# Editing an antibody Fv against the THUMP domain of human THUMP domain-containing protein 1

Target, the THUMP domain: DMYKTKKKKTRVILRMLPISGTCKAFLEDMKKYAETFLEPWFKAPNKGTFQIVYKSRNNSHVNREEVIRELAGIVCTLNSENKVDLTNPQYTVVVEIIKAVCCLSVVK

Starting Fv, numbered sequentially along each chain: VH: QVQLVQSGAEVKKPGASVKVSCKASGYTLTDDIINWMRQAPGQGLEWMGWISVKSGETTYADKFQGRVTFTLDTSISTAYMELSRLRSDDTAVYYCARGKSGSGLHVFDKWGQGTLVTVSS VL: DVVMTQSPLSLPVTLGQPASISCRSSQSDLDNNYDLVVHWYLQKPGQSPQLLIYLDDLRIWGVPDRFSGSGSGTDFTLKISRVEAEDVGVYYCMQSGHSPSTFGQGTKLEIK

The predicted pose of the binder on its target:
């Protein structure tokens, strides 16, 4: 039950998210989904160093910094021993927004 | 280890130019945004601008527009900052620092060791 | 440009005592409720700056737990619960939510 593609070390989950919502509505949907999705890598007793990478296409409804902050917050809430490492992270959490779709994945 | 290694200290006369190098070591410079800051003696940090390694795009702080140029030589993982028409108030330590373009943030996780440029009037 | 104002500019502290550094932005940024995010750097004597706190309150790997960040809106704070000799240096806040990124003027922490 791993949400992972073997191609290019990327795990990709396609999920339809409302694009007509405010930044808050989008973030709430993403947070709910991410809390469960990220558990295999980050929920105690698992831990690691991580970074968040944000990619989007013509989406002005969502603040990039806010998405990164909220996702990083979720990772740290899953286990307070998870640490941000922008230099040599063990995991990269990729969030990509293409039109009405938000893809979350974890790459090692 | 991941490092940014800068060229050595320079002494210049007013009106001259200086070119400071910033070489990535321990990794290949591919997706980073290289930022340049300076710090005059006893003063705080001042952002000068950035260059995207991936696209070659540059942004210069208004104060330096027209006097500063950022360039890259990706074959040797090196970024350069050239500041022209130097004045005595350009005396400072100049730093390069990297930011990851994929994060969408201009946060600087690695800094070069700094290059002292002294402009004697 | 967003002006970041740090307080105090000089912070002498007794070893083992807490320290608190404030950083305030010139804009509540933004009329559209954009997040203004703040990062904290420490420049130890004779060294280049190093990142301590990312996105207001997240410690970078390797940063001791005695460092904590907080804040929202225009007011941000870095706290050190018990100052150690190795904490001496100049602390800078930097905002990155509004181009261009801007630094506070620095807070020099020293042991008295």
């Amino acid at each position: 039950d791993m949400y992972k593609t073997k191609k290019k070390k990327t795990r990709v989950i396609l999920r339809m998210l409302p694009i007509s919502g405010t930044c808050k509505a989008f973030l709430e949907d993403m947070k709910k989904y991410a809390e469960t999705f990220l558990e295999p890598w980050f929920k105690a007793p698992n831990k690691g160093t991580f970074q968040i990478v944000y990619k989007s296409r013509n989406n002005s409804h969502v603040n990039r910094e806010e998405v990164i902050r909220e996702l990083a917050g979720i990772v740290c809430t899953l286990n307070s021993e998870n640490k941000v490492d922008l230099t040599n992270p063990q995991y990269t959490v990729v969030v990509e927004i293409i039109k009405a779709v938000c893809c979350l994945s974890v790459v090692k | 280890q991941v490092q940014l290694v800068q060229s050595g200290a320079e002494v210049k006369k007013p009106g001259a130019s200086v070119k400071v190098s910033c070489k990535a070591s321990g990794y290949t410079l591919t997706d980073d945004i290289i930022n340049w800051m300076r710090q005059a003696p006893g003063q705080g940090l001042e952002w000068m601008g950035w260059i995207s390694v991936k696209s070659g795009e540059t942004t210069y702080a208004d104060k330096f527009q027209g006097r500063v140029t950022f360039t890259l030589d990706t074959s040797i993982s090196t970024a350069y900052m050239e500041l022209s028409r130097l004045r005595s108030d350009d005396t400072a330590v100049y730093y390069c620092a990297r930011g990851k373009s994929g994060s969408g943030l201009h946060v600087f996780d690695k800094w070069g060791q700094g290059t002292l440029v002294t402009v004697s009037s | 440009d967003v002006v970041m104002t740090q307080s105090p500019l000089s912070l002498p502290v007794t070893l083992g005592q807490p320290a608190s550094i404030s950083c305030r932005s010139s804009q509540s940024d933004l009329d559209n409720n954009y997040d203004l995010v703040v990062h904290w750097y420490l420049q130890k004597p004779g060294q280049s700056p190093q990142l301590l706190i990312y996105l207001d309150d997240l410690r970078i790997w390797g940063v001791p737990d005695r460092f904590s960040g907080s804040g929202s809106g225009t007011d941000f704070t870095l706290k050190i619960s018990r100052v150690e000799a190795e904490d001496v240096g100049v602390y800078y806040c930097m905002q990155s939510g509004h181009s261009p990124s801007t630094f506070g003027q620095g807070t020099k922490l020293e042991i008295k």

All structures and binding changes described here were computed from predicted interfaces, not measured.

## CDR-L1 and the target helix

The first design carried light-chain V37R, replacing a valine that rested against target Glu65. Binding was predicted to be greatly improved, and this design became the incumbent. Arg37 formed a salt bridge with target Glu66 and lay against target Arg69 despite their like charges, while light-chain Asp56 lost its salt bridge to Arg69. A longer, basic side chain probably suited the helix's exposed glutamates.

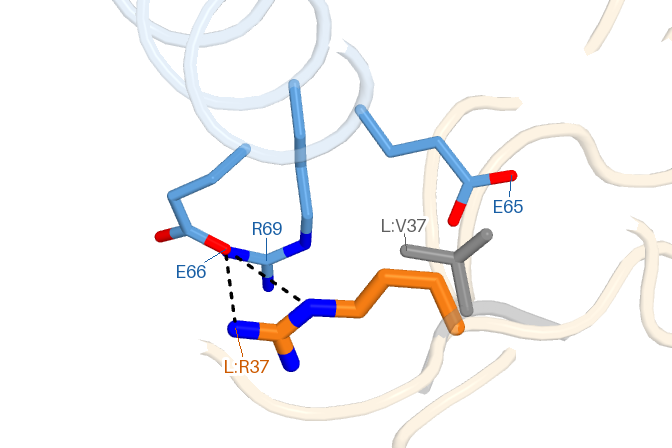
Light-chain V37R, with the old side chain gray, the new one orange, and target Glu65, Glu66 and Arg69 blue. These views use one predicted model apiece and draw its polar contacts as dashes; the text follows the consensus of the predictions, so the two can differ.

Light-chain D29S/R37I/S96G replaced that arginine, along with Asp29, which had no stable contact, and Ser96, which grazed target Glu65. The design was classified as neutral in predicted affinity and was not kept. Ile37 packed against target Glu65 and Arg69, and heavy-chain Ser101 and Ser103 gained hydrogen bonds that may have offset the lost salt bridge.

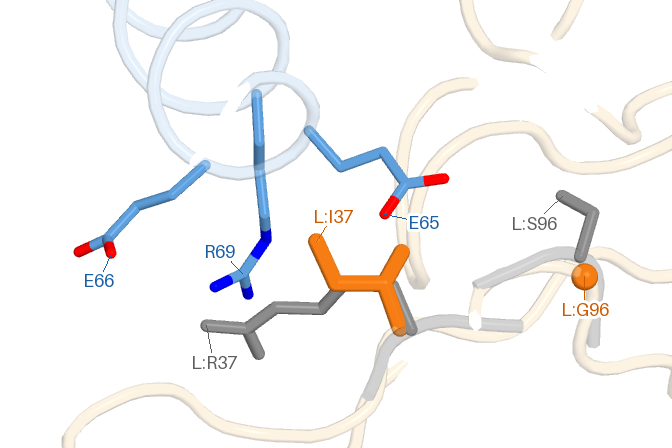
Light-chain R37I/S96G with target Glu65, Glu66 and Arg69.

Heavy-chain I33Y/S52D, at positions without stable contacts, came with light-chain Y34H, whose tyrosine had touched target Val62, Asn63 and Glu66. The computed verdict was improved binding, and all three edits were carried forward. His34 retained only the Asn63 contact, and neither heavy-chain residue gained any, so the contacts did not explain the gain.

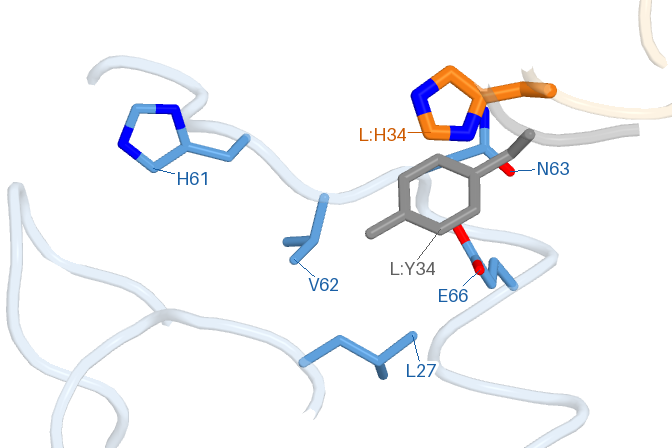
Light-chain Y34H with target Leu27, His61, Val62, Asn63 and Glu66.

## The base of CDR-H3 and the light-chain loops

Heavy-chain D109A was paired with light-chain S96K. Asp109 had packed against target Leu86 and hydrogen-bonded to Thr87, whereas Ser96 only brushed target Glu65. Introducing the pair lowered predicted affinity, and the incumbent stood. Ala109 still met Leu86, but the hydrogen bond was gone, as was the contact of heavy-chain Val2 with Thr87. Lys96 remained marginal, so the loss at Thr87 seemed the likelier cause, although the edits were not separated.

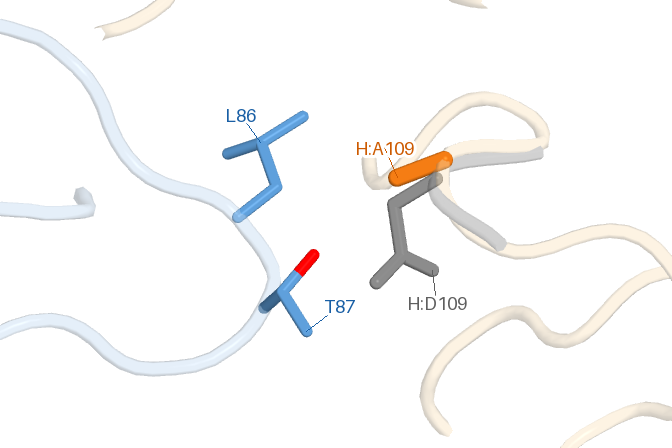
Heavy-chain D109A with target Leu86 and Thr87.

Light-chain L58F enlarged a leucine that lay against target Arg69 and Ala72. In the modelled complex this edit was slightly affinity-enhancing, and it was kept. Phe58 preserved both contacts and also reached target Gly73, Cys76 and Val84. Small residues such as alanine and glycine leave a shallow surface on a helix, which the flat ring probably covered more fully.

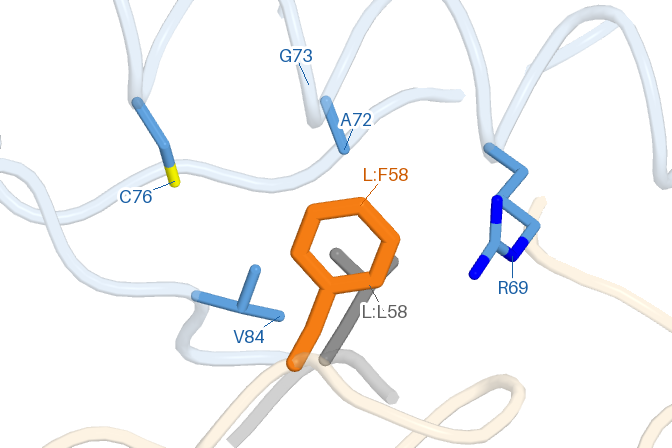
Light-chain L58F with target Arg69, Ala72, Gly73, Cys76 and Val84.

Light-chain N33D/R37I/R59Q followed. Asn33 had no stable contact, Arg37 now lay against target Arg69 without its earlier salt bridge, and Arg59 sat near the like-charged target Lys83. Binding was predicted to be impaired, and the edits were dropped. Gln59 hydrogen-bonded to Lys83, Ile37 touched target Glu65, and Asp33 grazed target Glu66. Adding an acid while removing a base near these glutamates may have been unfavorable, since R37I had been tolerated alongside other edits.

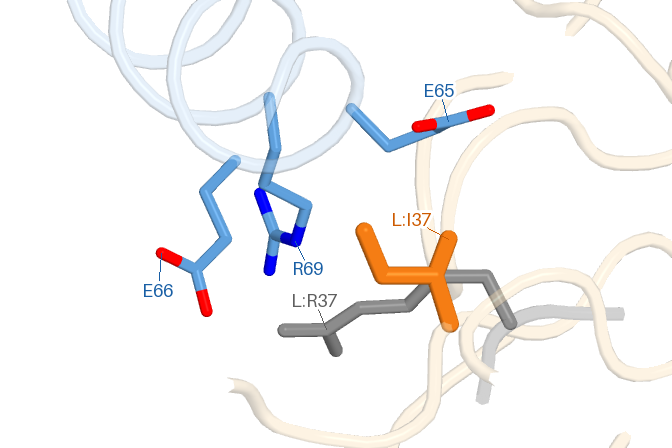
Light-chain R37I with target Glu65, Glu66 and Arg69.

## CDR-H3, CDR-L2 and the target strand and loop

Heavy-chain G102L added a side chain to a glycine that had hydrogen-bonded, backbone to backbone, with target Tyr54. The model classified the edit as affinity-reducing, and it was discarded. Leu102 contacted target Arg64, Glu65 and Ile68 but lost the Tyr54 bond. Glycine's conformational freedom may have been needed for pairing with that strand.

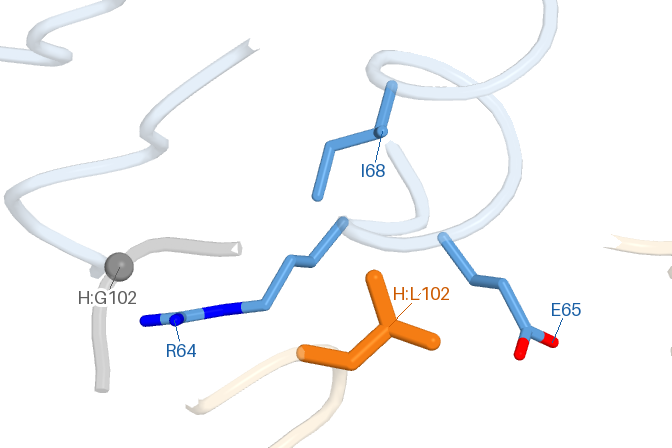
Heavy-chain G102L with target Arg64, Glu65 and Ile68, the old binder overlaid on the new pose.

Heavy-chain K54D was combined with light-chain N33D/R59Q. Of the old residues, only Arg59 had a consistent target neighbor, Lys83. The verdict on predicted binding was steady, leaving the incumbent in place. Gln59 again hydrogen-bonded to Lys83, and Asp33 now touched target Thr22. Relieving the like-charge pairing thus brought no evident benefit, and the result hinted that R37I had contributed to the earlier decline with N33D/R59Q.

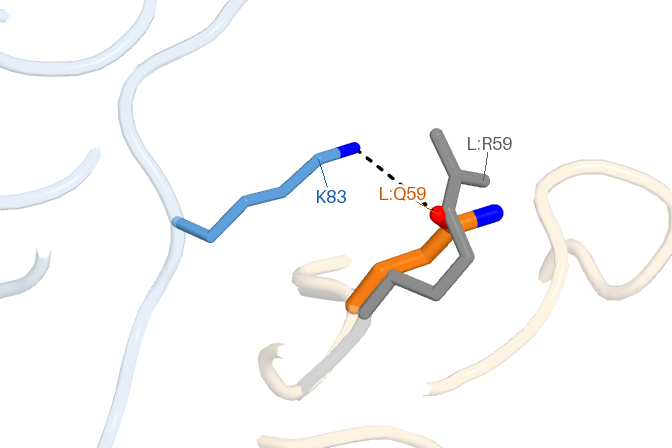
Light-chain R59Q with target Lys83.

The next design joined heavy-chain R98L to light-chain D57E/I60W. Arg98 had lightly touched target Leu86 and Thr87, Asp57 had formed a salt bridge with target Arg69, and Ile60 had rested on target Val84. Introducing these edits sharply lowered predicted affinity, and none was kept. The complex could not be modelled reliably, so new contacts were unknown. Crowding by tryptophan, altered salt-bridge geometry or a disturbed CDR-H3 base could each have contributed.

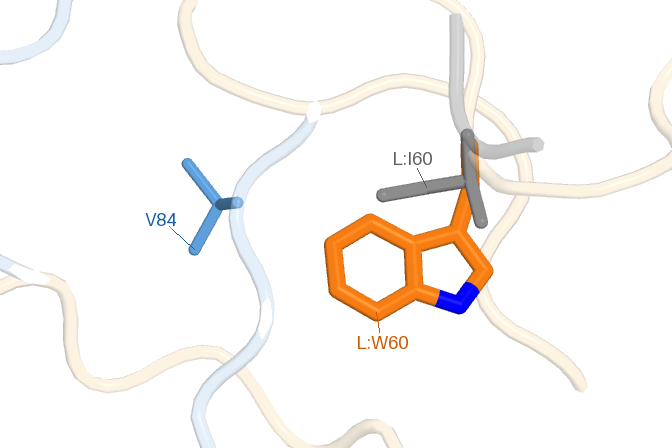
Light-chain I60W with target Val84, the old binder overlaid on the new pose.

Heavy-chain V107Y replaced a valine that touched target Leu86. For the binder in complex with the target, this edit was predicted to be strongly affinity-reducing, and the incumbent remained. Again no dependable binding arrangement emerged. As the only edit, tyrosine was presumably too bulky for the space beside Leu86.

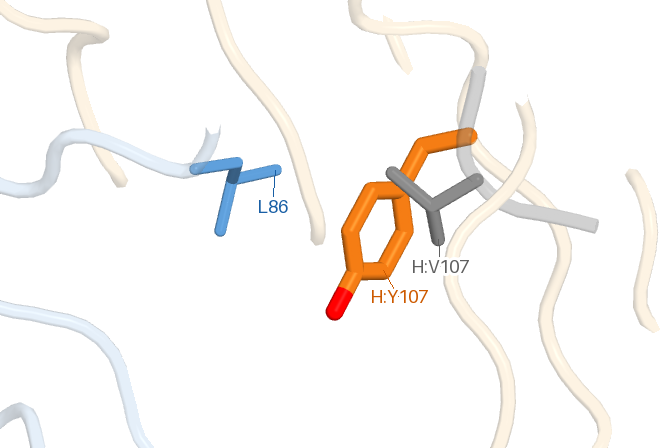
Heavy-chain V107Y with target Leu86.

Heavy-chain G102F and light-chain H34T changed the glycine bonded to target Tyr54 and the histidine resting on target Asn63. Modelled binding was impaired, and both edits were set aside. Phe102 packed against target Ile52, Val53 and Ile68, while Thr34 touched target Asn63 and Glu66. As with leucine, position 102 lost its Tyr54 bond, although heavy-chain Ser103 picked one up. This fitted a preference for glycine, without excluding an effect of H34T.

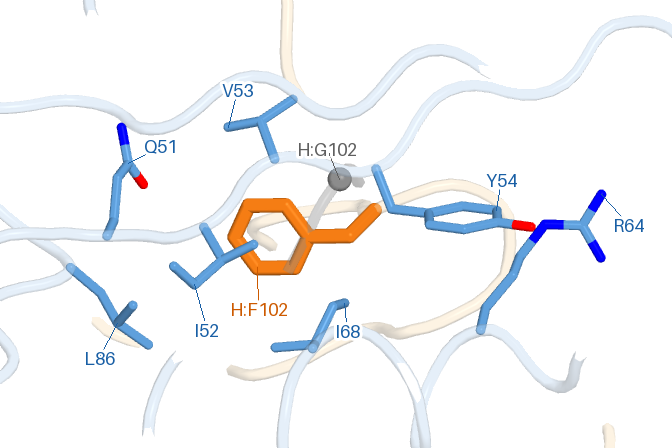
Heavy-chain G102F with target residues including Ile52, Val53, Tyr54 and Ile68.

## The CDR-H3 loop and the interface rim

Heavy-chain G104A/L105G was tried with light-chain S99E. Gly104 had grazed target Ile68, and the other two residues had no stable contact in the incumbent. The computed verdict was slightly improved binding, making this design the incumbent. Ala104 packed against target Glu65, which also gained a hydrogen bond from light-chain His34, while Gly105 and Glu99 formed no lasting contacts. A small adjustment of the loop may have helped, but no single edit could be credited.

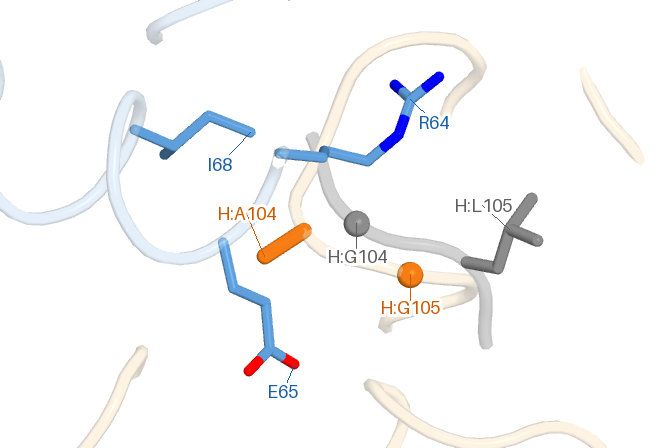
Heavy-chain G104A/L105G with target Arg64, Glu65 and Ile68.

Heavy-chain S55D/G99A altered two residues that did not consistently touch the target. Introducing them raised predicted affinity, and both were carried forward. Neither new residue made a stable contact, and heavy-chain Ala104 lost its packing against target Glu65. The contacts left this gain unexplained.

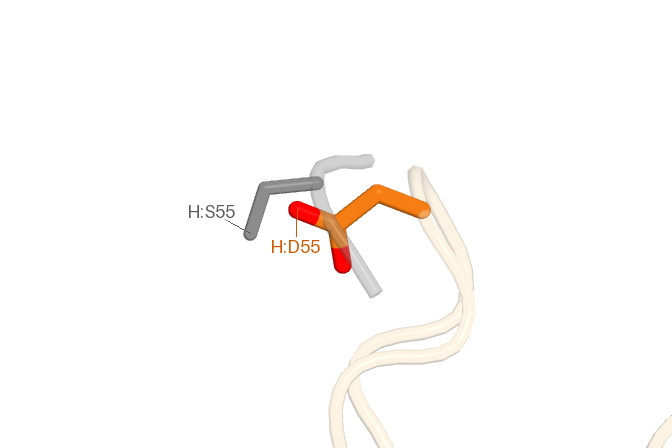
Heavy-chain S55D, with no target residue near enough to be drawn.

## The surface around target Val84

Heavy-chain R98Y accompanied light-chain L36R/Y54M. Arg98 had hydrogen-bonded to the backbone of target Thr87, Leu36 had brushed target Glu65, and light-chain Tyr54 had spanned target Ile68, Val84 and Leu86. In the modelled complex the combination was strongly affinity-reducing, and it was rejected. Tyr98 made no stable contact, Met54 failed to reach Ile68, and Arg36 placed another positive charge against target Arg69. Hydrogen bonds from heavy-chain Lys100 and Gly102 to target Leu86 and Arg64 also disappeared. Any of these changes could have contributed.

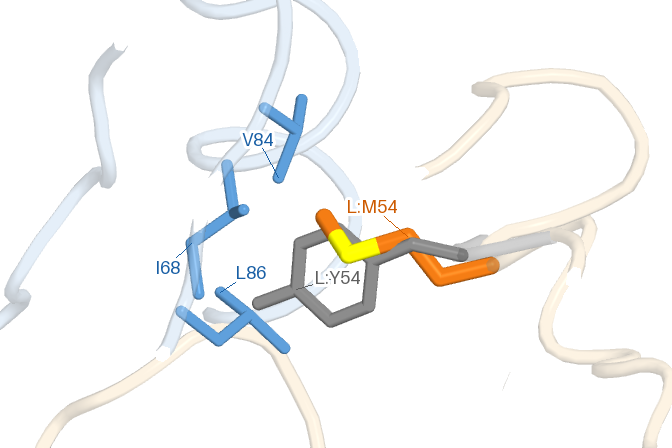
Light-chain Y54M with target Ile68, Val84 and Leu86.

Light-chain F58L restored leucine where the ring had covered target Arg69, Ala72, Gly73, Cys76 and Val84. The reversion was classified as neutral in predicted affinity, so Phe58 stayed. Leu58 touched only Ala72. Together with the slight gain from L58F, this suggested that the ring's wider coverage was worth little.

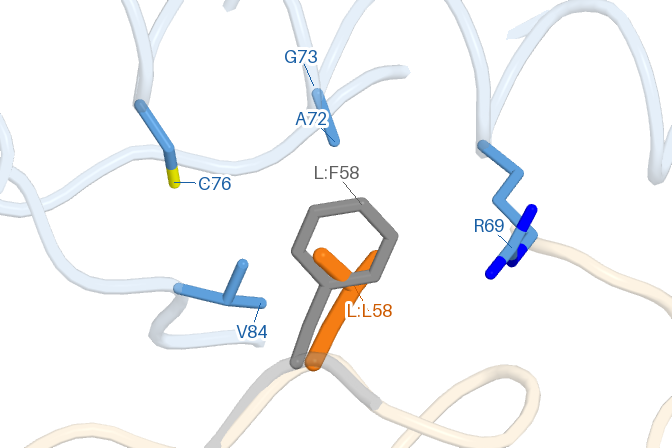
Light-chain F58L with target Arg69, Ala72, Gly73, Cys76 and Val84.

## The whole interface

The best design carried heavy-chain I33Y/S52D/S55D/G99A/G104A/L105G and light-chain Y34H/V37R/L58F/S99E. It was predicted to bind far better than the starting Fv, and its interface was modelled with confidence.

Its sequence: VH: QVQLVQSGAEVKKPGASVKVSCKASGYTLTDDYINWMRQAPGQGLEWMGWIDVKDGETTYADKFQGRVTFTLDTSISTAYMELSRLRSDDTAVYYCARAKSGSAGHVFDKWGQGTLVTVSS VL: DVVMTQSPLSLPVTLGQPASISCRSSQSDLDNNHDLRVHWYLQKPGQSPQLLIYLDDFRIWGVPDRFSGSGSGTDFTLKISRVEAEDVGVYYCMQSGHEPSTFGQGTKLEIK

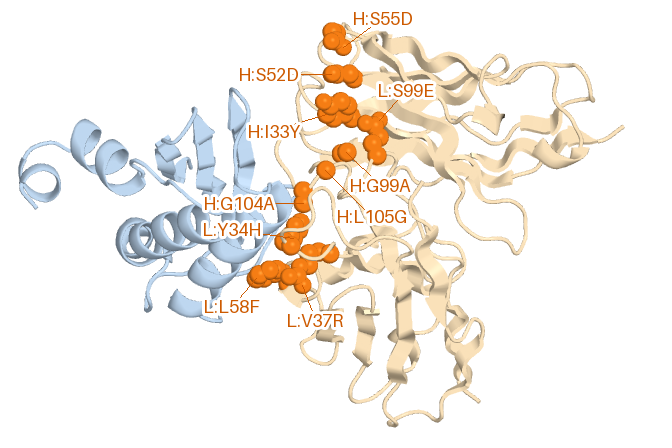
The final complex, with the target pale blue, the binder pale orange, and side chains that differ from the start as orange spheres.

At the target loop from Lys83 to Thr87, the predictions favored nonpolar packing bordered by hydrogen bonds. Light-chain Tyr54 and Ile60 covered target Val84, and light-chain Trp61 paired with its backbone. Heavy-chain Arg98, Lys100 and Asp109 supplied polar groups for target Leu86 and Thr87. At the target strand, glycine was preferred at heavy-chain position 102, where the backbone bonded to target Tyr54.

Along the target helix, the predictions favored arginine over valine at light-chain position 37, with isoleucine tolerated in one combination. Light-chain Leu55 provided packing, light-chain Asp57 countered the charge of target Arg69, and light-chain position 58 accepted either hydrophobic residue tried, with at most a slight preference for phenylalanine.

The predictions disfavored bulky side chains at heavy-chain positions 102 and 107. Less certainly, because those edits came in groups, they also disfavored giving up the hydrogen bonds to target Thr87 or disturbing the packing by light-chain Tyr54 and Ile60.